# Tuning a nanobody against a transcobalamin-like domain

The starting design is a 119-residue nanobody, modelled with all three CDR loops and part of its framework against a transcobalamin-like C-terminal domain-containing protein from Bacilli. Every structure and binding effect here is a prediction model's presumably sensible guess, and none has been measured.

Target sequence: MKKWLFLMSASATLVACGTEATETAESINQANDLIEVTINVAVDGETIEDGSITSNVEEDAVLFDVMEASFDVEDEDGFITAINGYEQDEDANKYWLFDLNGEMAPVGAQDLELSDGDVVDFNLEELE

Starting nanobody: QVQLQESGGGLVQAGGSLRLSCAASGITLSNSVTAWYRQTPGKQRERIAIILSATYILYVDSVKGRFTISRDDAKNTMYLQMNSLIPEDTAVYYCNLSVYLGKKVEEFWGRGTQVTVSS

The two are predicted to dock like this:
């Protein structure tokens, strides 16, 4: 009964459909996973050389990792102490702080997961 | 329904001390950036002390060495210990909380407590 085996070979249609759906779904998911973020880095309110960037990153990328990838960053326990050679100065009471979307950062850079359209402003300035 | 309630303000003589408290309800302080602000009439509200983490606390120069911000996570309460007070410290003091809710920044303020330092 070899006719039966040829009819069971029509089951290959199910495998092909599954494969195409899987590839289409994966492509759509990858296109939806990228977000655009803007990072500005300033000293005393003046943007440094190469201090304004726009990056495309994965959804929920951690700010600290993006900073390490984009700038020459030094930290102590995840708190940024220097960006591109501009070091904070405790004697002058000058520190690296950042705002998220124009407001005081709600968490440290290690704990901030980015969203599409986020604007992050780092500034080295005297407190006061 | 996050609520911040300050207490401990009042009239004090120069050279004296006060301890301000800010009790939080509806949110946990330990996962947030917390701060004390003050405002005198006709001036902008200024941030004077900030807790970025348990080990990263910053002060403006005008209060550094005199004021101490702290947080008691078991009581969900933030404190400002104010020592060596001077008349220039006279202001309304506000506690502030910045939190990340649904990937949005939400800021909460207390109603403020008056501190008056007499010469």
């Amino acid at each position: 009964m070899k006719k039966w085996l040829f009819l069971m070979s029509a089951s290959a249609t199910l495998v092909a459909c599954g494969t195409e759906a899987t590839e289409t779904a994966e492509s759509i998911n990858q296109a939806n996973d990228l977000i655009e973020v803007t990072i500005n880095v300033a000293v005393d309110g003046e943007t440094i050389e190469d201090g304004s960037i726009t990056s495309n990153v994965e959804e929920d990328a951690v700010l600290f990792d993006v900073m390490e990838a984009s700038f020459d960053v030094e930290d102590e326990d995840g708190f940024i102490t220097a960006i591109n050679g501009y070091e904070q100065d405790e004697d002058a009471n000058k520190y690296w702080l950042f705002d998220l979307n124009g407001e005081m950062a709600p968490v440290g850079a290690q704990d901030l997961e980015l969203s599409d359209g986020d604007v992050v402003d780092f500034n080295l300035e005297e407190l006061e | 329904q996050v609520q911040l309630q300050e207490s401990g303000g009042g009239l004090v003589q120069a050279g004296g001390s006060l301890r301000l408290s800010c009790a939080a309800s509806g949110i946990t302080l330990s996962n947030s950036v917390t701060a004390w602000y003050r405002q005198t009439p006709g001036k902008q509200r200024e941030r004077i002390a900030i807790i970025l983490s348990a080990t990263y606390i910053l002060y403006v120069d005008s209060v550094k060495g005199r004021f101490t911000i702290s947080r008691d996570d078991a009581k969900n309460t933030m404190y400002l210990q104010m020592n060596s007070l001077i008349p220039e410290d006279t202001a309304v003091y506000y506690c502030n909380l910045s939190v990340y809710l649904g990937k949005k920044v939400e800021e909460f303020w207390g109603r403020g407590t008056q501190v008056t330092v007499s010469s």

Numbering runs sequentially along each chain and follows no antibody scheme. CDR1 and CDR3 gather around the target's Pro106, while CDR2 covers its Phe79, Tyr95, Met104 and Leu127. The framework adds hydrogen bonds to target Asn93. Each mutant is built on and compared with the current lead, initially this design.

## S32N/V33P

In CDR1, Ser32 grazes target Pro106, and Val33 rests against target Met104 and Pro106. What happens with asparagine and proline in their places?

Predicted binding is much weaker, and the mutant cannot be placed reliably. Proline may distort the loop by restricting its backbone, but the two substitutions cannot be judged separately.

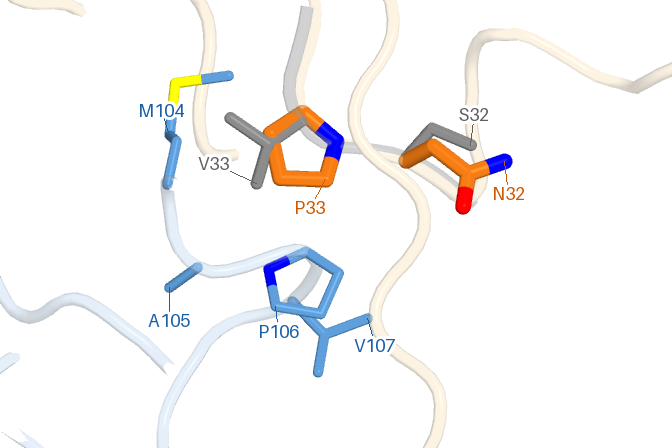
S32N/V33P laid onto the earlier pose, with old side chains in gray, new ones in orange and target Met104 through Val107 in blue. In every panel, a dashed line is a polar contact in that particular model; only those that persist from model to model count as bonds in the text.

## S32A

What if Ser32, with its glancing contact to target Pro106, simply loses its hydroxyl?

The substitution is computed to be favorable, and this mutant becomes the current lead. Ala32 makes no lasting target contact, though binder Lys103 gains a hydrogen bond to the backbone of target Leu114. The benefit may be indirect, perhaps through how the loops settle.

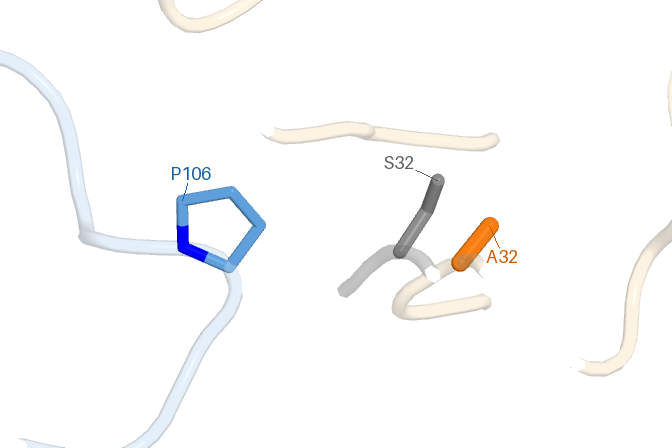
S32A beside target Pro106.

## Y100D

Tyr100 in CDR3 lies against target Leu100, Pro106, Val107 and Leu112 and hydrogen-bonds to the backbone of target Glu113. How does aspartate compare?

This mutant is predicted to bind more weakly and is dropped. Asp100 touches only target Pro106, and the hydrogen bond disappears. A short, charged side chain probably suits this broad nonpolar patch poorly.

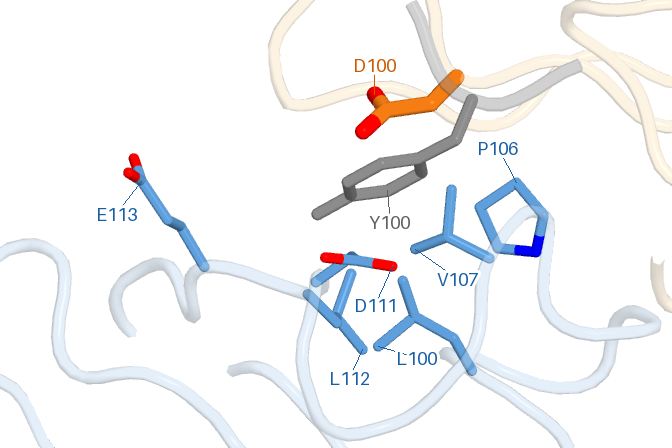
Y100D with target Leu100, Pro106, Val107, Leu112 and Glu113.

## V33T

In the current lead, Val33 of CDR1 leans on target Pro106. Does it matter if one of its methyl groups becomes a hydroxyl?

The mutant outperforms the current lead in silico and replaces it. Thr33 keeps the contact with target Pro106 and adds a hydrogen bond to that residue's backbone. Threonine likely helps by preserving valine's branched shape while offering a donor to a nearby carbonyl.

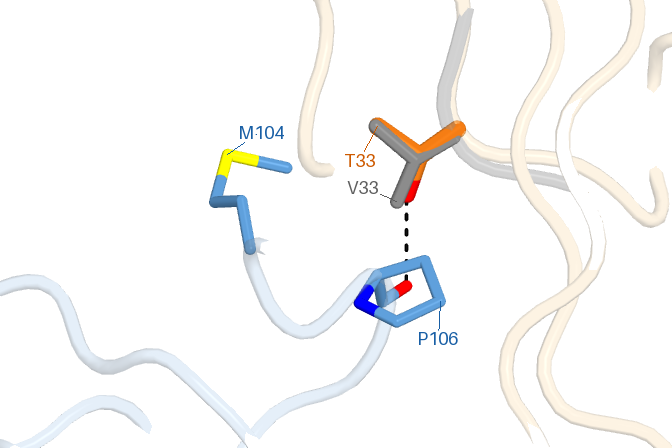
V33T near target Met104 and Pro106.

## Y56Q

Tyr56 in CDR2 sits against target Phe79 and hydrogen-bonds to target Gln88. What does glutamine do here?

It is strongly disfavored by the calculation, so tyrosine stays. Gln56 still meets target Phe79, but the hydrogen bond goes, as does binder Ser53's contact with that ring. A flexible amide apparently replaces neither tyrosine's flat surface nor its well-placed hydroxyl.

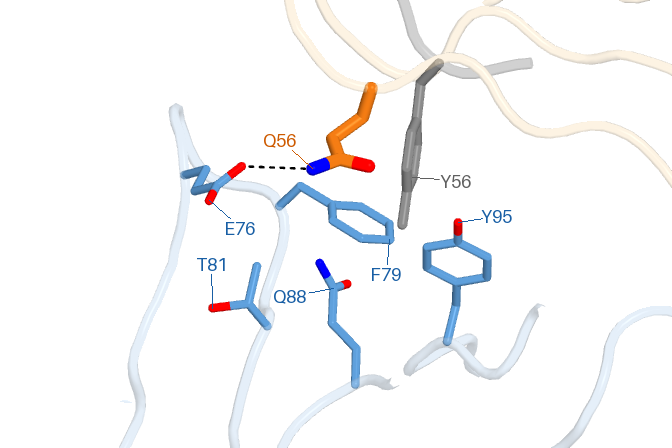
Y56Q with target Phe79, Gln88 and Tyr95.

## L58V

Further along CDR2, Leu58 nestles against target Tyr95 and Leu127. How does the shorter valine fare?

Predicted binding is far weaker, and leucine is retained. Val58 touches the same residues, while binder Asp61 shifts its contacts from target Asn93 toward the target's C-terminus. The contacts alone do not explain so large a penalty, though valine may fill the space less snugly.

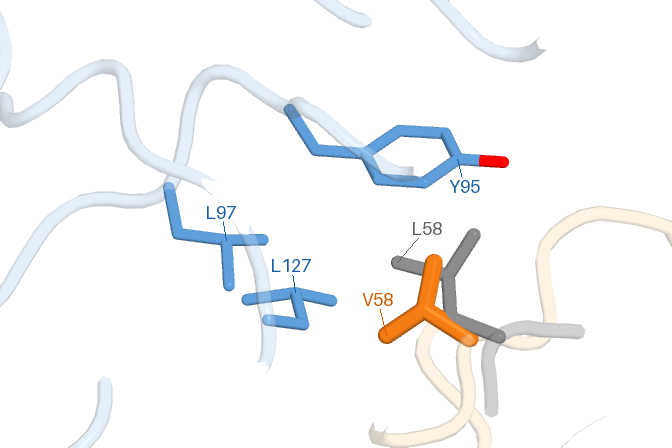
L58V facing target Tyr95, Leu97 and Leu127.

## L58F/V105T

Binder Leu58 meets target Tyr95 and Leu127, and Val105 in CDR3 meets target Glu103 and Pro106. What comes of making the first aromatic and the second polar?

The pair underperforms by a wide margin in silico, and neither substitution is kept. No dependable pose emerges, so there are no new contacts to interpret, and the effect of V105T alone is unknown.

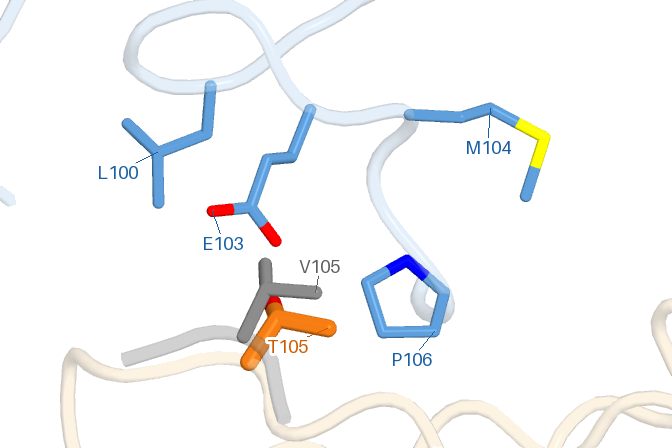
V105T laid onto the earlier pose, near target Leu100, Glu103 and Pro106.

## V99I

Val99 in CDR3 only brushes target Pro106. Does an extra carbon make a difference?

Predicted binding is essentially unchanged, so the current lead stands. Ile99 makes the same marginal contact, suggesting that the added bulk finds little target surface to cover.

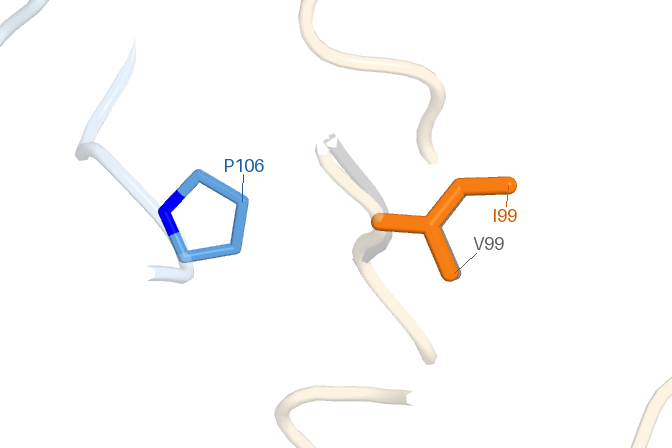
V99I beside target Pro106.

## I50V/L52F

In CDR2, Ile50 touches target Met104 and Leu52 touches target Phe79. What if the first shrinks while the second gains a ring?

The double mutant is predicted to bind more tightly and becomes the current lead. Val50 has no persistent target contact, but Phe52 spans target Phe79, Leu97 and Met104. Binder Leu58 also reaches target Leu97, and binder Asp61 forms a backbone-to-backbone hydrogen bond with target Leu127. The ring plausibly ties this hydrophobic patch together, with valine perhaps making room, although neither substitution can be credited alone.

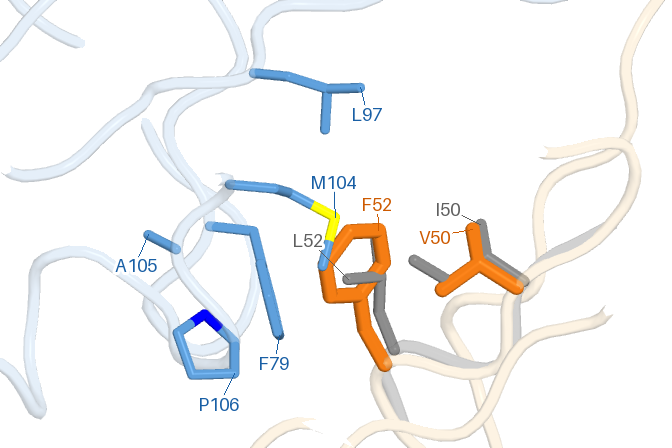
I50V/L52F with target Phe79, Leu97 and Met104.

## L58F

Binder Leu58 now contacts target Tyr95, Leu97 and Leu127. How does phenylalanine do as a single substitution in this setting?

It is computed to be highly unfavorable and is discarded. The placement of the complex becomes uncertain, leaving no contacts to explain the result. One possibility is that the rigid ring is the wrong shape for a space that leucine fits.

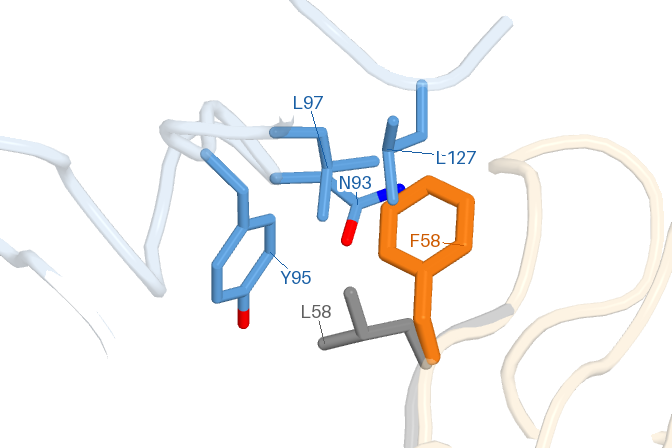
L58F laid onto the earlier pose, among target Tyr95, Leu97 and Leu127.

## V50I/L58F

Binder Val50 has no regular partner on the target, while Leu58 lies among target Tyr95, Leu97 and Leu127. What happens when isoleucine returns at 50 alongside phenylalanine at 58?

This mutant is predicted to bind much more weakly, leaving the current lead in place. Phe58 keeps leucine's partners and Ile50 skims target Leu97 and Met104, but binder Phe52 loses target Met104. Crowding within CDR2 is a plausible cause, though the contacts do not establish it.

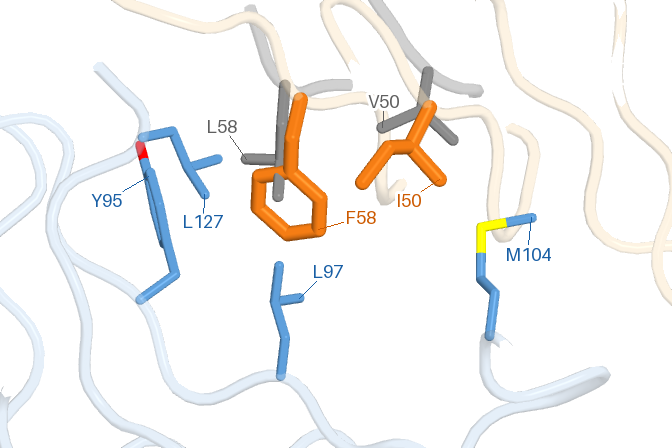
V50I/L58F with target Tyr95, Leu97, Met104 and Leu127.

## S98L

Ser98 in CDR3 sits against target Pro106. What does a larger, hydrophobic side chain bring?

Leucine is disfavored by the calculation and is not carried forward. Leu98 reaches target Met104 as well as Pro106, but binder Thr33, Phe52 and Tyr100 lose their packing against target Pro106, Met104 and Leu100, respectively. Its bulk seems to win a contact at its neighbors' expense.

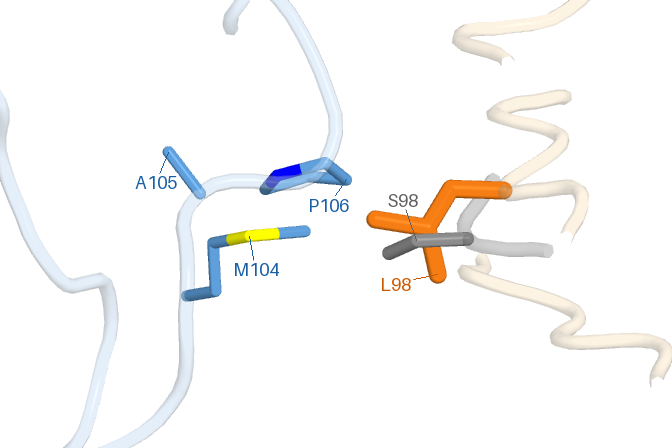
S98L near target Met104, Ala105 and Pro106.

## Y56W

Binder Tyr56 still pairs a contact to target Phe79 with a hydrogen bond to target Gln88. How does the larger tryptophan compare?

It underperforms in silico, and Tyr56 remains. Trp56 touches both target residues without making the hydrogen bond, and binder Leu58 loses target Leu97. Extra aromatic surface apparently does not compensate for the missing hydroxyl.

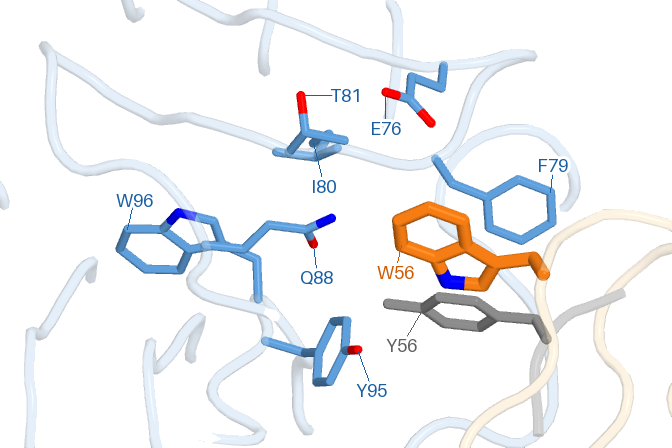
Y56W with target Phe79, Gln88, Tyr95 and Trp96.

## F52W

Phe52 in CDR2 bridges target Phe79, Leu97 and Met104. What is the effect of enlarging its ring?

Predicted binding is weaker, so phenylalanine stays. Trp52 keeps target Phe79 but trades Leu97 and Met104 for the target's Ala105 and Val107. Binder Leu58 loses target Leu97 too. The indole probably has to sit differently, breaking up the shared hydrophobic cluster.

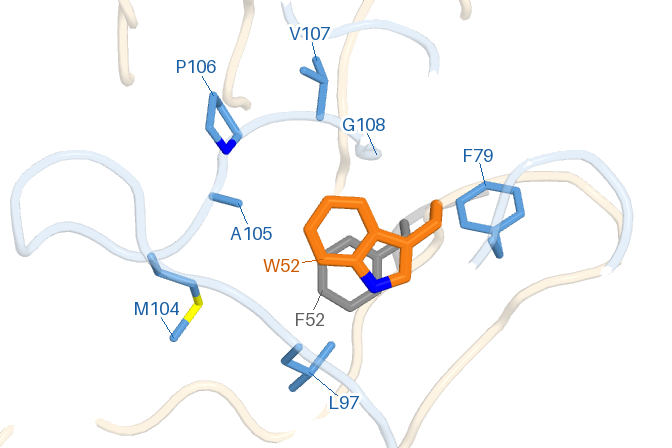
F52W among target Phe79, Leu97, Met104, Ala105 and Val107.

## S98A

What if binder Ser98, which rests on target Pro106, is trimmed to alanine?

The calculation has no clear preference, and the current lead is kept. Ala98 still meets Pro106, but the pose shifts. Binder Thr33 loses its hydrogen bond, both it and Phe52 pick up target Val107, and framework Tyr37 reaches target Met104 as Phe52 leaves it. These gains and losses may roughly cancel.

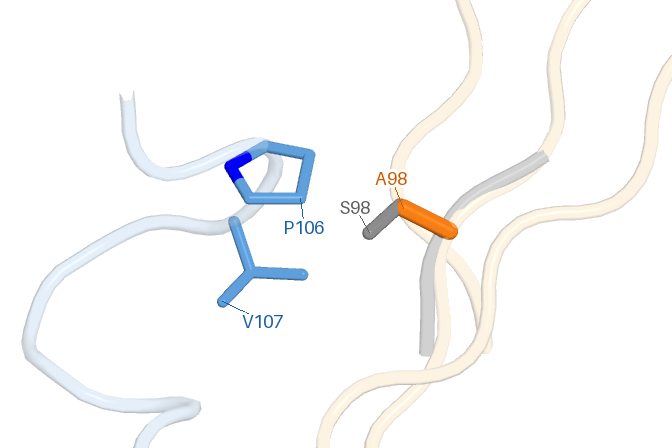
S98A near target Pro106 and Val107, with the old binder laid onto the new pose.

## Y56L

Binder Tyr56 offers a ring to target Phe79 and a hydrogen bond to target Gln88. How does a purely aliphatic side chain behave there?

The substitution is computed to be unfavorable and is set aside. Leu56 maintains the contact with target Phe79, but its side chain cannot hydrogen-bond. Glutamine and tryptophan lose the same bond, which supports the inference that it matters.

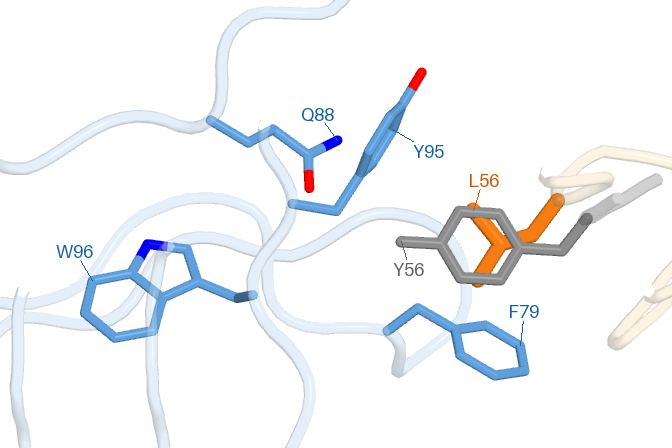
Y56L with target Phe79 and Gln88.

## N31Y/L58F

Asn31 in CDR1 makes no consistent target contact, while binder Leu58 engages target Tyr95, Leu97 and Leu127. What happens with aromatic residues at both positions?

Predicted binding is much weaker, and the mutant is dropped. Its pose is too uncertain to interpret. L58F alone carries a large penalty in this background, so the result says little about Tyr31.

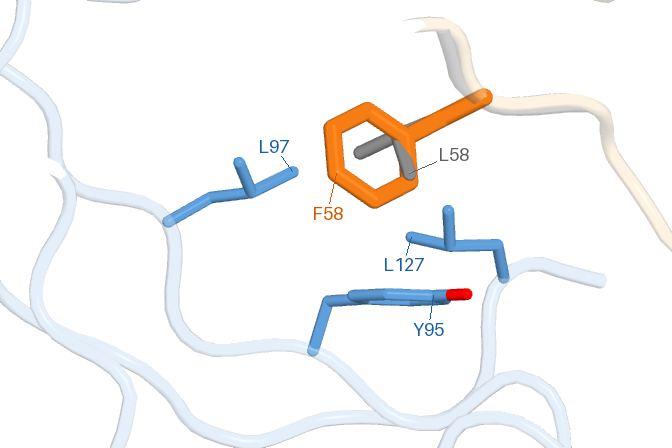
L58F from this mutant laid onto the earlier pose, beside target Tyr95, Leu97 and Leu127.

## S32A/V33T/I50V/L52F together

The best design overall carries S32A/V33T/I50V/L52F. It is predicted to bind far more tightly than the starting nanobody, and its interface is modelled with confidence.

Final nanobody: QVQLQESGGGLVQAGGSLRLSCAASGITLSNATTAWYRQTPGKQRERIAVIFSATYILYVDSVKGRFTISRDDAKNTMYLQMNSLIPEDTAVYYCNLSVYLGKKVEEFWGRGTQVTVSS

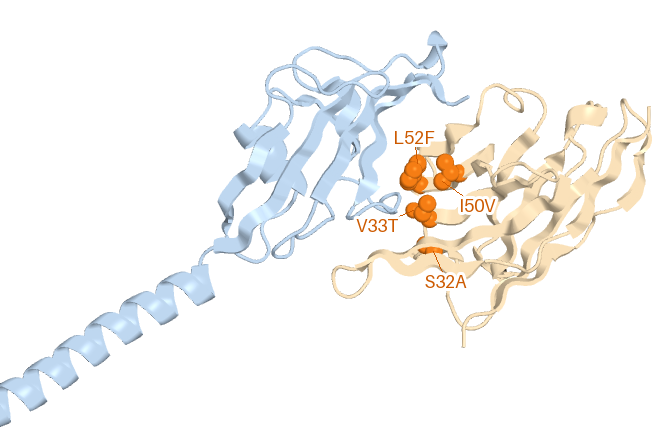
The final complex, with the target in pale blue, the binder in pale orange and the side chains that differ from the start as orange spheres.

## What this target wants from a binder

The predictions favor closely fitted hydrophobic side chains in CDR2. Phe52, in the company of Val50, spans target Phe79, Leu97 and Met104. Leu58 suits target Tyr95, Leu97 and Leu127 much better than valine or phenylalanine does.

They also favor hydroxyl-bearing residues that combine packing with a hydrogen bond: binder Thr33 to the backbone of target Pro106, Tyr56 to target Gln88, and Tyr100 to the backbone of target Glu113. Framework contacts with target Asn93 and a salt bridge from binder Lys103 to target Asp60 add to the modelled interface, although no mutant tests them directly.

Small residues do well beside target Pro106, with alanine at binder position 32 and serine or alanine at 98. The calculations argue against extra bulk at 98, tryptophan at 52, aspartate at 100, the S32N/V33P pair, and replacements at 56 that give up the hydrogen bond.